Side-chain replacements in an antibody against LSm5

The target is U6 snRNA-associated Sm-like protein LSm5, from Alveolata: MASISAAPSYLPLALIDKCIGSRIWVIMKGDKEIVGTLRGFDDYVNMVMDDVREYTFTPQGKKITHLESILLNGNNITMLAASALGG

The starting antibody Fv, numbered sequentially along each of its heavy and light chains, is: VH: QVQLVQSGAEVKKPGSSVKVSCKASGGTFSNHGVGWVRQAPGQGLEWVGSVDLVEGTTNYARKFQGRVTITADKSSNIAYMELTSLRFEDTAVYYCARQQPVIPIKSMKLIFPPFEVWGQGTTVTVSS VL: QSALTQPPSASGSPGQSVTISCTGTYNDDGDNYLISWYQQHAGKVPKLMIFERGGHGSGVPDRFSGSKSGNTASLTVSGLQAEDEADYYCSSFDINTNVHVFGGGTKLTVL

The predicted pose of the binder on its target:
């Protein structure tokens, strides 16, 4: 009789789903990082966010832009960070 | 808001072992990392090791490999660090910290880089 | 990866900007090493200030920011205030090995 042993696996998209309604931090390709409230995303990690602070990093320092709502293209996202991703 | 509460101070003799606990309240260790960082008197921060609560993977700093065991129980929200064969140089404050999950989009694999929430620390004194 | 080098001390007057460096053998493109900065007041527990460049820990004001160039990461504290006096530690995380390394710490004095 063969024993069955399997470790639980989580799909990262399911973890991102738990962040809906929470503040998340998005690291973009290039000189931008985005902090805002996640309202929705699709399978390509295109994201709709509200109450956004956009950080642009230049050699002269960082520039902060506040945006009420933004649509992020998933192709421009490098990393996502938020405590809500864990639970 | 999540808080981490650690077990009380320990006084140990050389050659013995210590096991420090860390309990999360107002939040969870599930799908997070838990790391242990120590600080000897008057010294800087030093990473001891971490456990990943997604796959159960542990990683230890090379200098502690073979002497440290880090475990966690998702259901009770308690993490542990056990350090064996204690030496005088192990005298330090031992902090637990919950590590923030990060998803690199290229790999879509969870990693746990920053220590986002810290416990109050547990003083371990090794003396004869 | 062995060590991260920080200056042992830094200082500035209120209202000024101070930059604390963290030098190691890591790639500054964001693919292999991730940098974090921690503040520790005397007798207190460490607190996450910055993840990478703009990831602020809870309650951390915008006058704290990070940067990365070559093998050096930096923490900049602008509009320096008395309560900024503390020890500051950088940390690197190797995405491939899951190894963390802390710098030796910098004592920031507000004059």
């Amino acid at each position: 009789m063969a024993s069955i042993s399997a470790a639980p696996s989580y799909l990262p998209l399911a973890l991102i789903d738990k962040c809906i309604g929470s503040r998340i931090w998005v690291i973009m390709k290039g000189d931008k990082e985005i902090v805002g409230t996640l309202r929705g995303f699709d399978d390509y990690v295109n994201m709709v966010m509200d109450d956004v602070r956009e950080y642009t990093f230049t050699p002269q320092g960082k520039k902060i832009t506040h945006l009420e709502s933004i649509l992020l293209n998933g192709n421009n996202i490098t990393m996502l960070a938020a405590s809500a991703l864990g639970g | 808001q999540v808080q981490l509460v650690q077990s009380g101070a320990e006084v140990k003799k050389p050659g013995s072992s210590v096991k420090v606990s860390c309990k999360a309240s107002g939040g969870t260790f599930s799908n997070h990392g838990v790391g242990w960082v120590r600080q000897a008197p008057g010294q800087g921060l030093e990473w001891v090791g971490s456990v990943d609560l997604v796959e159960g993977t542990t990683n230890y700093a090379r200098k502690f490999q073979g002497r440290v065991t880090i475990t966690a129980d998702k259901s009770s929200n308690i993490a542990y660090m056990e350090l064996t064969s204690l030496r005088f140089e192990d005298t330090a404050v031992y902090y637990c910290a919950r590590q923030q999950p990060v998803i690199p989009i290229k790999s879509m694999k969870l990693i746990f880089p920053p220590f986002e929430v810290w416990g109050q620390g547990t003083t371990v004194t090794v003396s004869s | 990866q062995s060590a991260l080098t920080q200056p042992p001390s830094a200082s500035g007057s209120p209202g000024q900007s101070v930059t604390i460096s963290c030098t190691g053998t890591y790639n500054d493109d964001g693919d292999n090493y991730l940098i974090s900065w921690y503040q520790q007041h005397a007798g207190k527990v460490p607190k996450l200030m910055i993840f990478e460049r703009g990831g602020h820990g809870s309650g951390v004001p915008d006058r704290f920011s990070g940067s990365k160039s070559g093998n050096t990461a930096s923490l900049t504290v602008s509009g320096l205030q008395a309560e900024d006096e503390a020890d500051y530690y950088c940390s690197s995380f190797d995405i491939n090995t899951n190894v963390h390394v802390f710098g030796g710490g910098t004592k920031l004095t507000v004059l």

All structures and binding effects here are computed rather than measured, and the predictions may be mistaken.

The first candidate is light G55E, in CDR-L2, where glycine only grazes target W25. Predicted affinity is much lower. Glutamate reaches W25, but the antibody settles differently, and the heavy chain loses contacts with target L13, S83 and L85. A charged side chain may be hard to accommodate beside this aromatic ring. The starting design remains the current lead.

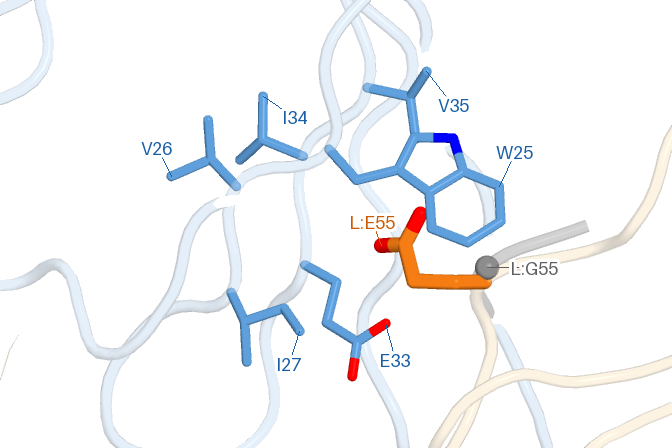
Light G55E near target W25, I27 and E33, with the old side chain in gray, the new one in orange and target residues in blue. These views use one predicted model apiece and draw its polar contacts as dashes; the text goes by what most predictions agree on, which may be fewer bonds.

Heavy I105T alters a CDR-H3 isoleucine that rests against target V45, I77, T78 and L80 and forms a backbone hydrogen bond with T78. The replacement is predicted to destabilize the complex severely, and no reliable binding arrangement emerges. Threonine is branched like isoleucine but smaller and polar, so it probably serves this hydrophobic patch poorly.

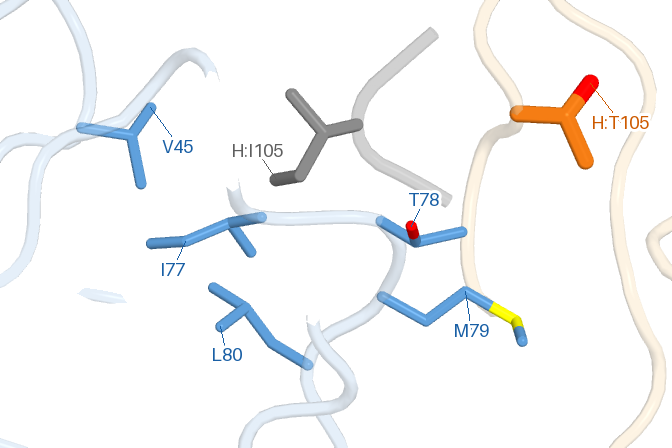
Heavy I105T, overlaid on the earlier design's pose, with target V45, I77, T78 and L80.

Next comes heavy P104L + heavy I105F + light F51Y. Heavy P104 brushes target T78 and M79, heavy I105 occupies the patch just described, and light F51, a framework residue, lies against target W25 and I27. The combination is predicted to be damaging. The leucine meets M79, the phenylalanine trades target L80 for M47, and the tyrosine makes only glancing contacts as the antibody moves. Extra bulk may displace CDR-H3, though no single replacement can be blamed.

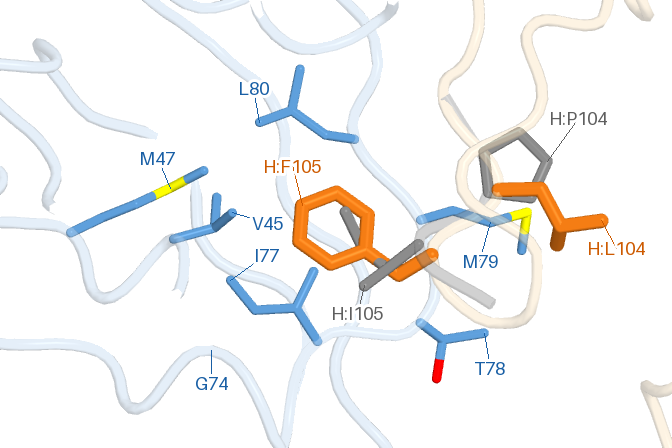
Heavy I105F and P104L among target V45, M47, I77, T78 and M79.

Heavy L110I changes a CDR-H3 leucine that touches target L15, in a helix. Predicted affinity is higher. Isoleucine keeps L15 and adds target P12, while light R53 gains a backbone hydrogen bond to target E33. Moving the side-chain branch seems to cover more of the nonpolar helix surface in this setting. This candidate becomes the current lead.

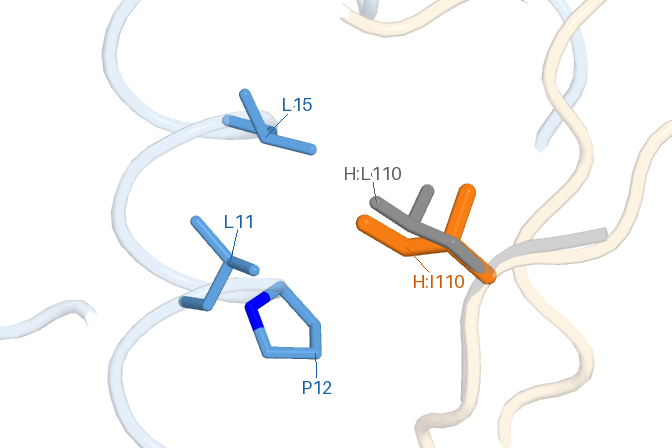
Heavy L110I beside target L11, P12 and L15.

In heavy N31L + heavy I110Y + light R53I, the CDR-H1 asparagine being replaced hydrogen-bonds to the backbone of target G86, and the isoleucine covers target P12 and L15. The arginine lies against target F57 and bonds through its backbone to target E33. A large drop in affinity is predicted. The leucine finds no lasting contact, the tyrosine keeps only L15, and the new isoleucine retains both E33 and F57. The antibody also shifts, and heavy I103 leaves target I16. A poorer fit against the target's helices is a plausible cause.

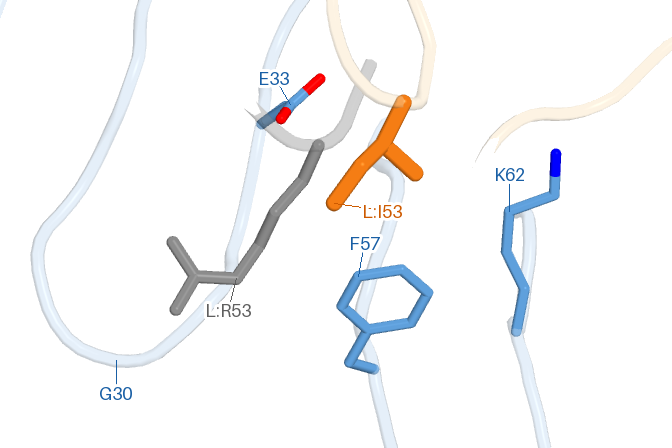
Light R53I near target G30, E33, F57 and K62.

Heavy I103T + heavy I105F + light G55P revisits the hydrophobic patch and the glycine near target W25. It also changes heavy I103, which contacts target P12, I16 and L85 and pairs its backbone with target L80. The set is predicted to be highly damaging. In a displaced complex, the proline reaches target Y55 and the phenylalanine meets target I16 and V45, but both heavy positions lose their backbone hydrogen bonds. That suggests CDR-H3 has come away from the target strand.

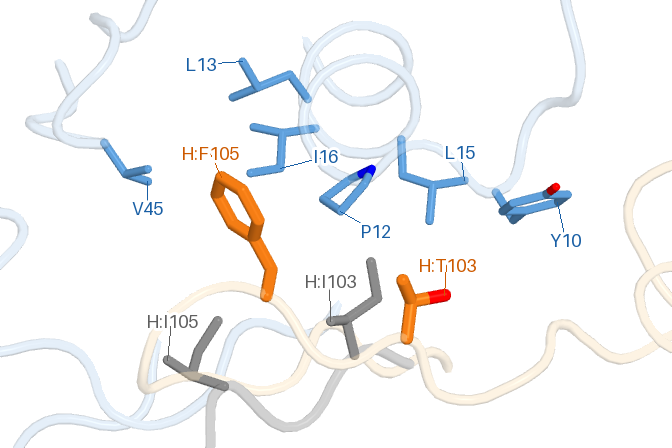
Heavy I105F and I103T near target P12, L15, I16 and V45, with the old binder overlaid on the new pose.

Light F51L removes an aromatic ring that, in the current lead, touches target I27. The replacement is predicted to destabilize the complex. Leucine contacts target W25 instead, and although CDR-H3 gains some contacts, heavy N31 and H32 let go of target G86. Phenylalanine may be the better shape for seating the light chain on these strands.

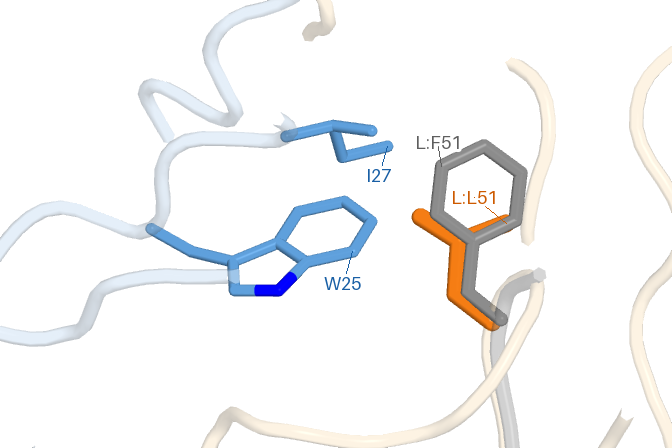
Light F51L with target W25 and I27.

Heavy I103T now appears alone, at the position contacting target P12, I16, L80 and L85. Predicted affinity falls sharply. Threonine preserves the backbone bond to L80 and the contact with P12, but loses I16 and L85. Backbone pairing is apparently not enough: the side chain also needs to be large and nonpolar enough to reach those helix residues.

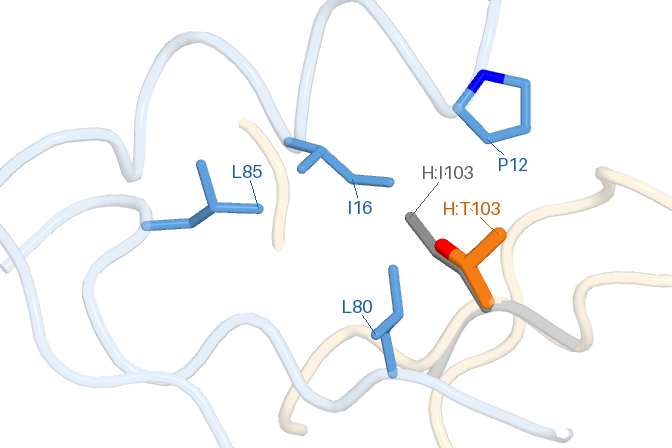
Heavy I103T among target P12, I16, L80 and L85.

The next candidate is heavy R98K + heavy I105V + light L34E. Heavy R98 skims target S83, heavy I105 sits against target V45, I77, T78 and L80, and light L34, in CDR-L1, touches target M79. Together they are predicted to destabilize the complex greatly, leaving no trustworthy structure. Shortening the isoleucine and placing a charge beside methionine could each be costly, but their effects cannot be separated.

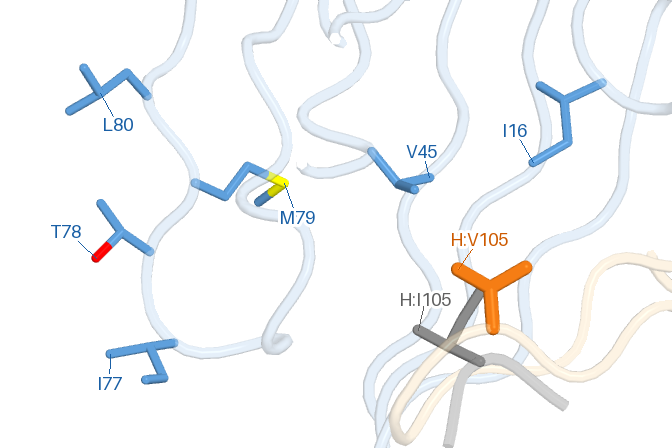
Heavy I105V with target V45, I77, T78 and L80.

Light L34I makes a conservative change at that same contact with target M79. Predicted affinity is lower. Isoleucine still touches M79, and the other differences are small rearrangements of the light framework around target F57 and K62. The contacts offer no clear explanation.

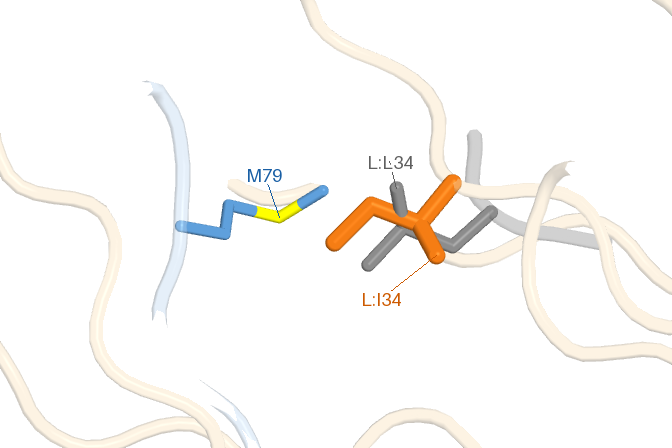
Light L34I next to target M79.

Heavy V54P + heavy I105L + light G54E combines a CDR-H2 valine that has no regular target contact, the isoleucine on the hydrophobic patch, and a glycine whose backbone bonds to target E33. The combination is predicted to be tolerated, with affinity about unchanged. Proline reaches target Y10, and leucine keeps V45, I77, L80 and the backbone bond to T78. Glutamate retains the E33 bond, lies against target Y55 and F57, and forms a salt bridge with target K62. Lost hydrogen bonds to target S83 and G86 may offset these gains. The current lead is kept.

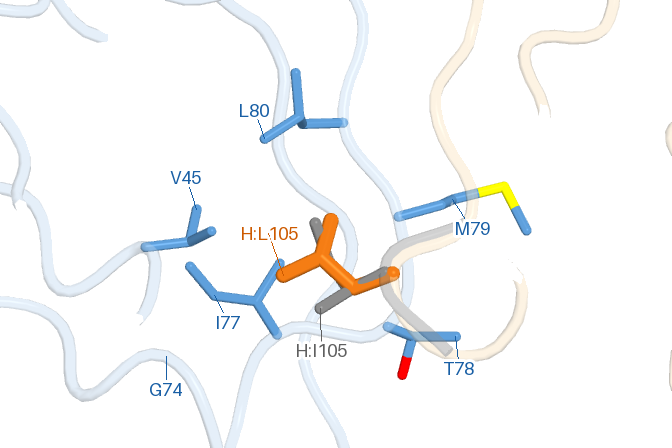
Heavy I105L with target V45, I77, T78 and L80.

Heavy V102M + heavy I103F + heavy P104L + light H56Y changes four positions. The valine touches target M79 and A81, the isoleucine target P12, I16 and L85, and the proline grazes target T78 and M79. The histidine rests on target W25 and hydrogen-bonds to target E33. This set is predicted to be damaging. Methionine extends to W25, phenylalanine adds target L15 but leaves P12, and leucine meets M79. Tyrosine loses the E33 bond, and bonds to target S83 and G86 also disappear. The added packing seemingly fails to repay these polar losses.

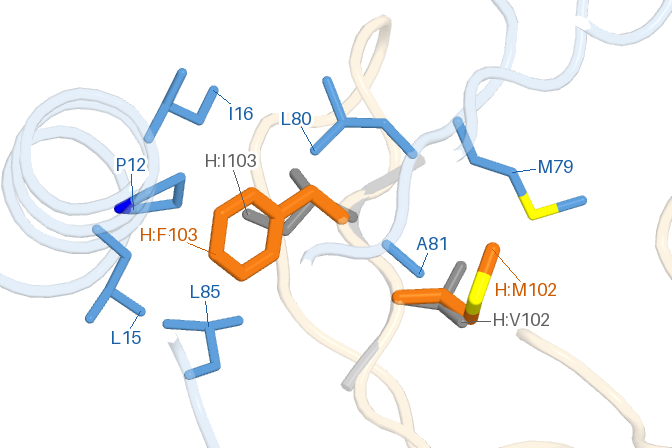
Heavy I103F and V102M near target L15, I16, M79, A81 and L85.

In heavy S30D + heavy I105T + light F51Y + light R53N, the outgoing serine lightly contacts target G86 and the isoleucine fills the patch around target I77. The phenylalanine touches target I27, and the arginine target E33 and F57. Predicted affinity is far lower, and the complex cannot be modelled with confidence. Heavy I105T had this effect alone, so it may be sufficient here, and we learn little about the other three.

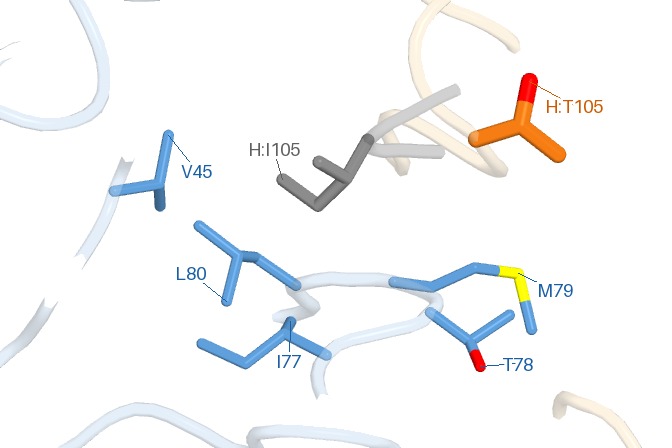
Heavy I105T near target V45, I77 and L80, superimposed on the earlier design's pose.

Heavy V102H + heavy E116Y + light G55P replaces the valine on target M79 and A81, a glutamate hydrogen-bonded to target S83, and the glycine grazing target W25. The combination is predicted to stabilize the complex. Histidine keeps the valine's contacts, tyrosine has no steady partner, and proline lies against both W25 and target Y55. Heavy P101 gains a backbone bond with target A82, although CDR-H1 leaves target G86. Proline's nonpolar ring may suit the two aromatics, but its contribution is not isolated, and it also appeared in a candidate that fared poorly. All three replacements enter the current lead.

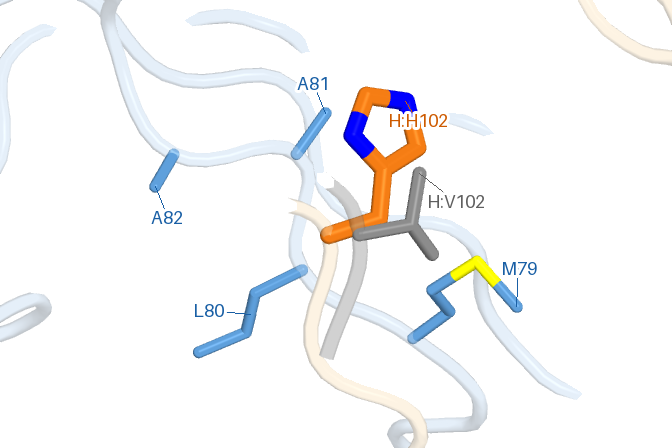
Heavy V102H beside target M79, L80, A81 and A82.

Next is heavy P104L + heavy I110G + light R53K + light P55K. At this stage heavy P104 touches target M79, and heavy I110 covers target L11, P12 and L15. Light R53 forms a salt bridge with target D31 alongside its E33 and F57 contacts, and light P55 meets target W25 and Y55. The predicted damage is severe, with no dependable placement of the antibody. Glycine removes a whole hydrophobic side chain and lysine puts a charge beside aromatic rings, so either could contribute.

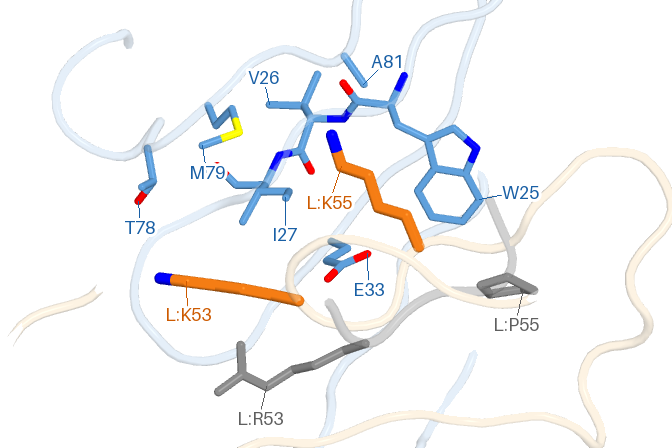
Light P55K and R53K, overlaid on the earlier design's pose, near target W25, I27 and E33.

Heavy S30K + heavy H102V + heavy I103L + heavy I110L restores two starting residues and introduces two new ones. The serine has no stable contact, the histidine touches target M79 and A81, heavy I103 meets target P12 and I16, and heavy I110 covers target L11, P12 and L15. This candidate is predicted to be advantageous. Lysine only skims target G86, and valine keeps M79 and A81. Heavy L103 holds I16 and the backbone bond to target L80, heavy L110 holds L15, and both reach target L85. CDR-H1 also returns to G86. The gain may come from a better joint fit around L85 and G86, and this becomes the current lead.

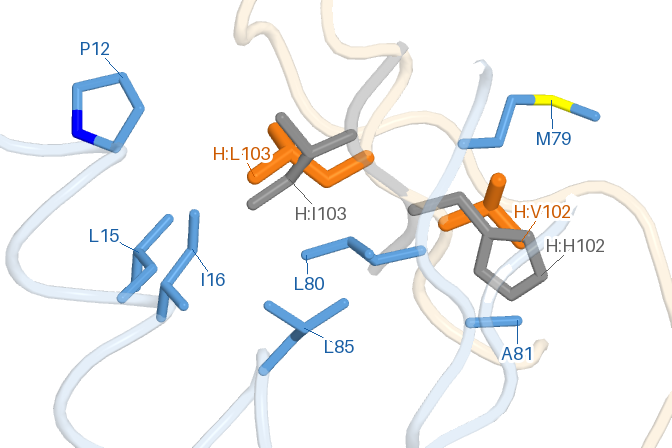
Heavy I103L and H102V among target I16, M79, L80, A81 and L85.

Heavy L110I is tried again, now on a leucine touching both target L15 and L85. Predicted affinity is lower. Isoleucine keeps L15 but loses L85 without gaining target P12, and heavy Q100 loses its hydrogen bond to target S83. The replacement that helped earlier thus appears to depend on its neighbors: each time, the favored side chain is the one reaching a second nonpolar residue.

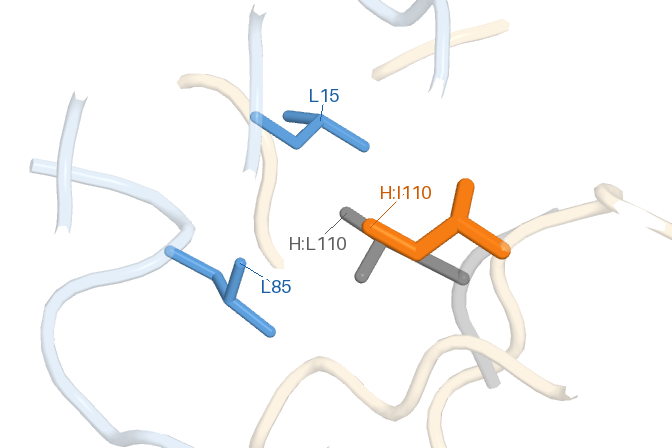
Heavy L110I with target L15 and L85.

The best design overall is therefore the one produced by heavy S30K + heavy H102V + heavy I103L + heavy I110L, and its predicted affinity is much higher than at the start. Its net replacements are heavy S30K + heavy I103L + heavy E116Y + light G55P.

Its sequence is: VH: QVQLVQSGAEVKKPGSSVKVSCKASGGTFKNHGVGWVRQAPGQGLEWVGSVDLVEGTTNYARKFQGRVTITADKSSNIAYMELTSLRFEDTAVYYCARQQPVLPIKSMKLIFPPFYVWGQGTTVTVSS VL: QSALTQPPSASGSPGQSVTISCTGTYNDDGDNYLISWYQQHAGKVPKLMIFERGPHGSGVPDRFSGSKSGNTASLTVSGLQAEDEADYYCSSFDINTNVHVFGGGTKLTVL

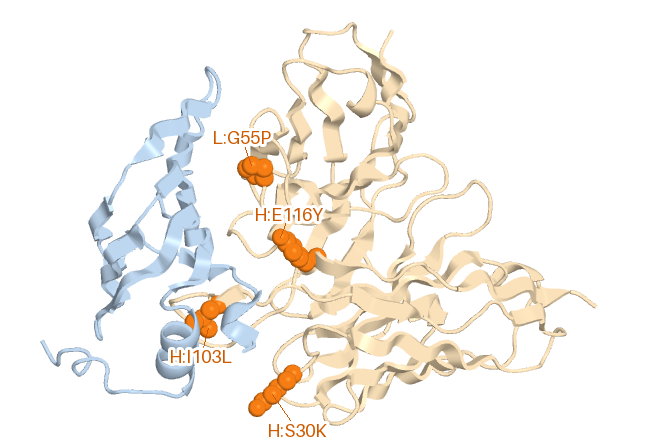
The whole final complex, with the target in pale blue, the antibody in pale orange and side chains that differ from the start as orange spheres.

For this target, the predictions favor a CDR-H3 whose backbone pairs with target T78, L80 and A82 through heavy positions 105, 103 and 101, while aliphatic side chains cover the neighboring hydrophobic surface. Heavy 105 suits isoleucine against target I77 and L80, with leucine tolerated in one combination. Heavy 103 suits leucine or isoleucine reaching target I16 and L85. Heavy 110 needs leucine or isoleucine on target L15, chosen together with its neighbors. Heavy 102, over target M79 and A81, appears less selective, since valine and histidine both occur in improved designs.

On the light chain, the predictions favor L34 against target M79, F51 against target I27, and P55 against target W25 and Y55. The best design also keeps light R53 paired with target D31 and the CDR-L2 hydrogen bonds to target E33. The clearest things to avoid are threonine at heavy 103 or 105 and glutamate at light 55. Aromatic side chains at heavy 103, 105 and 110 appear only in combinations with lower predicted affinity, and even conservative replacements at light 34 and 51 are predicted to cost binding.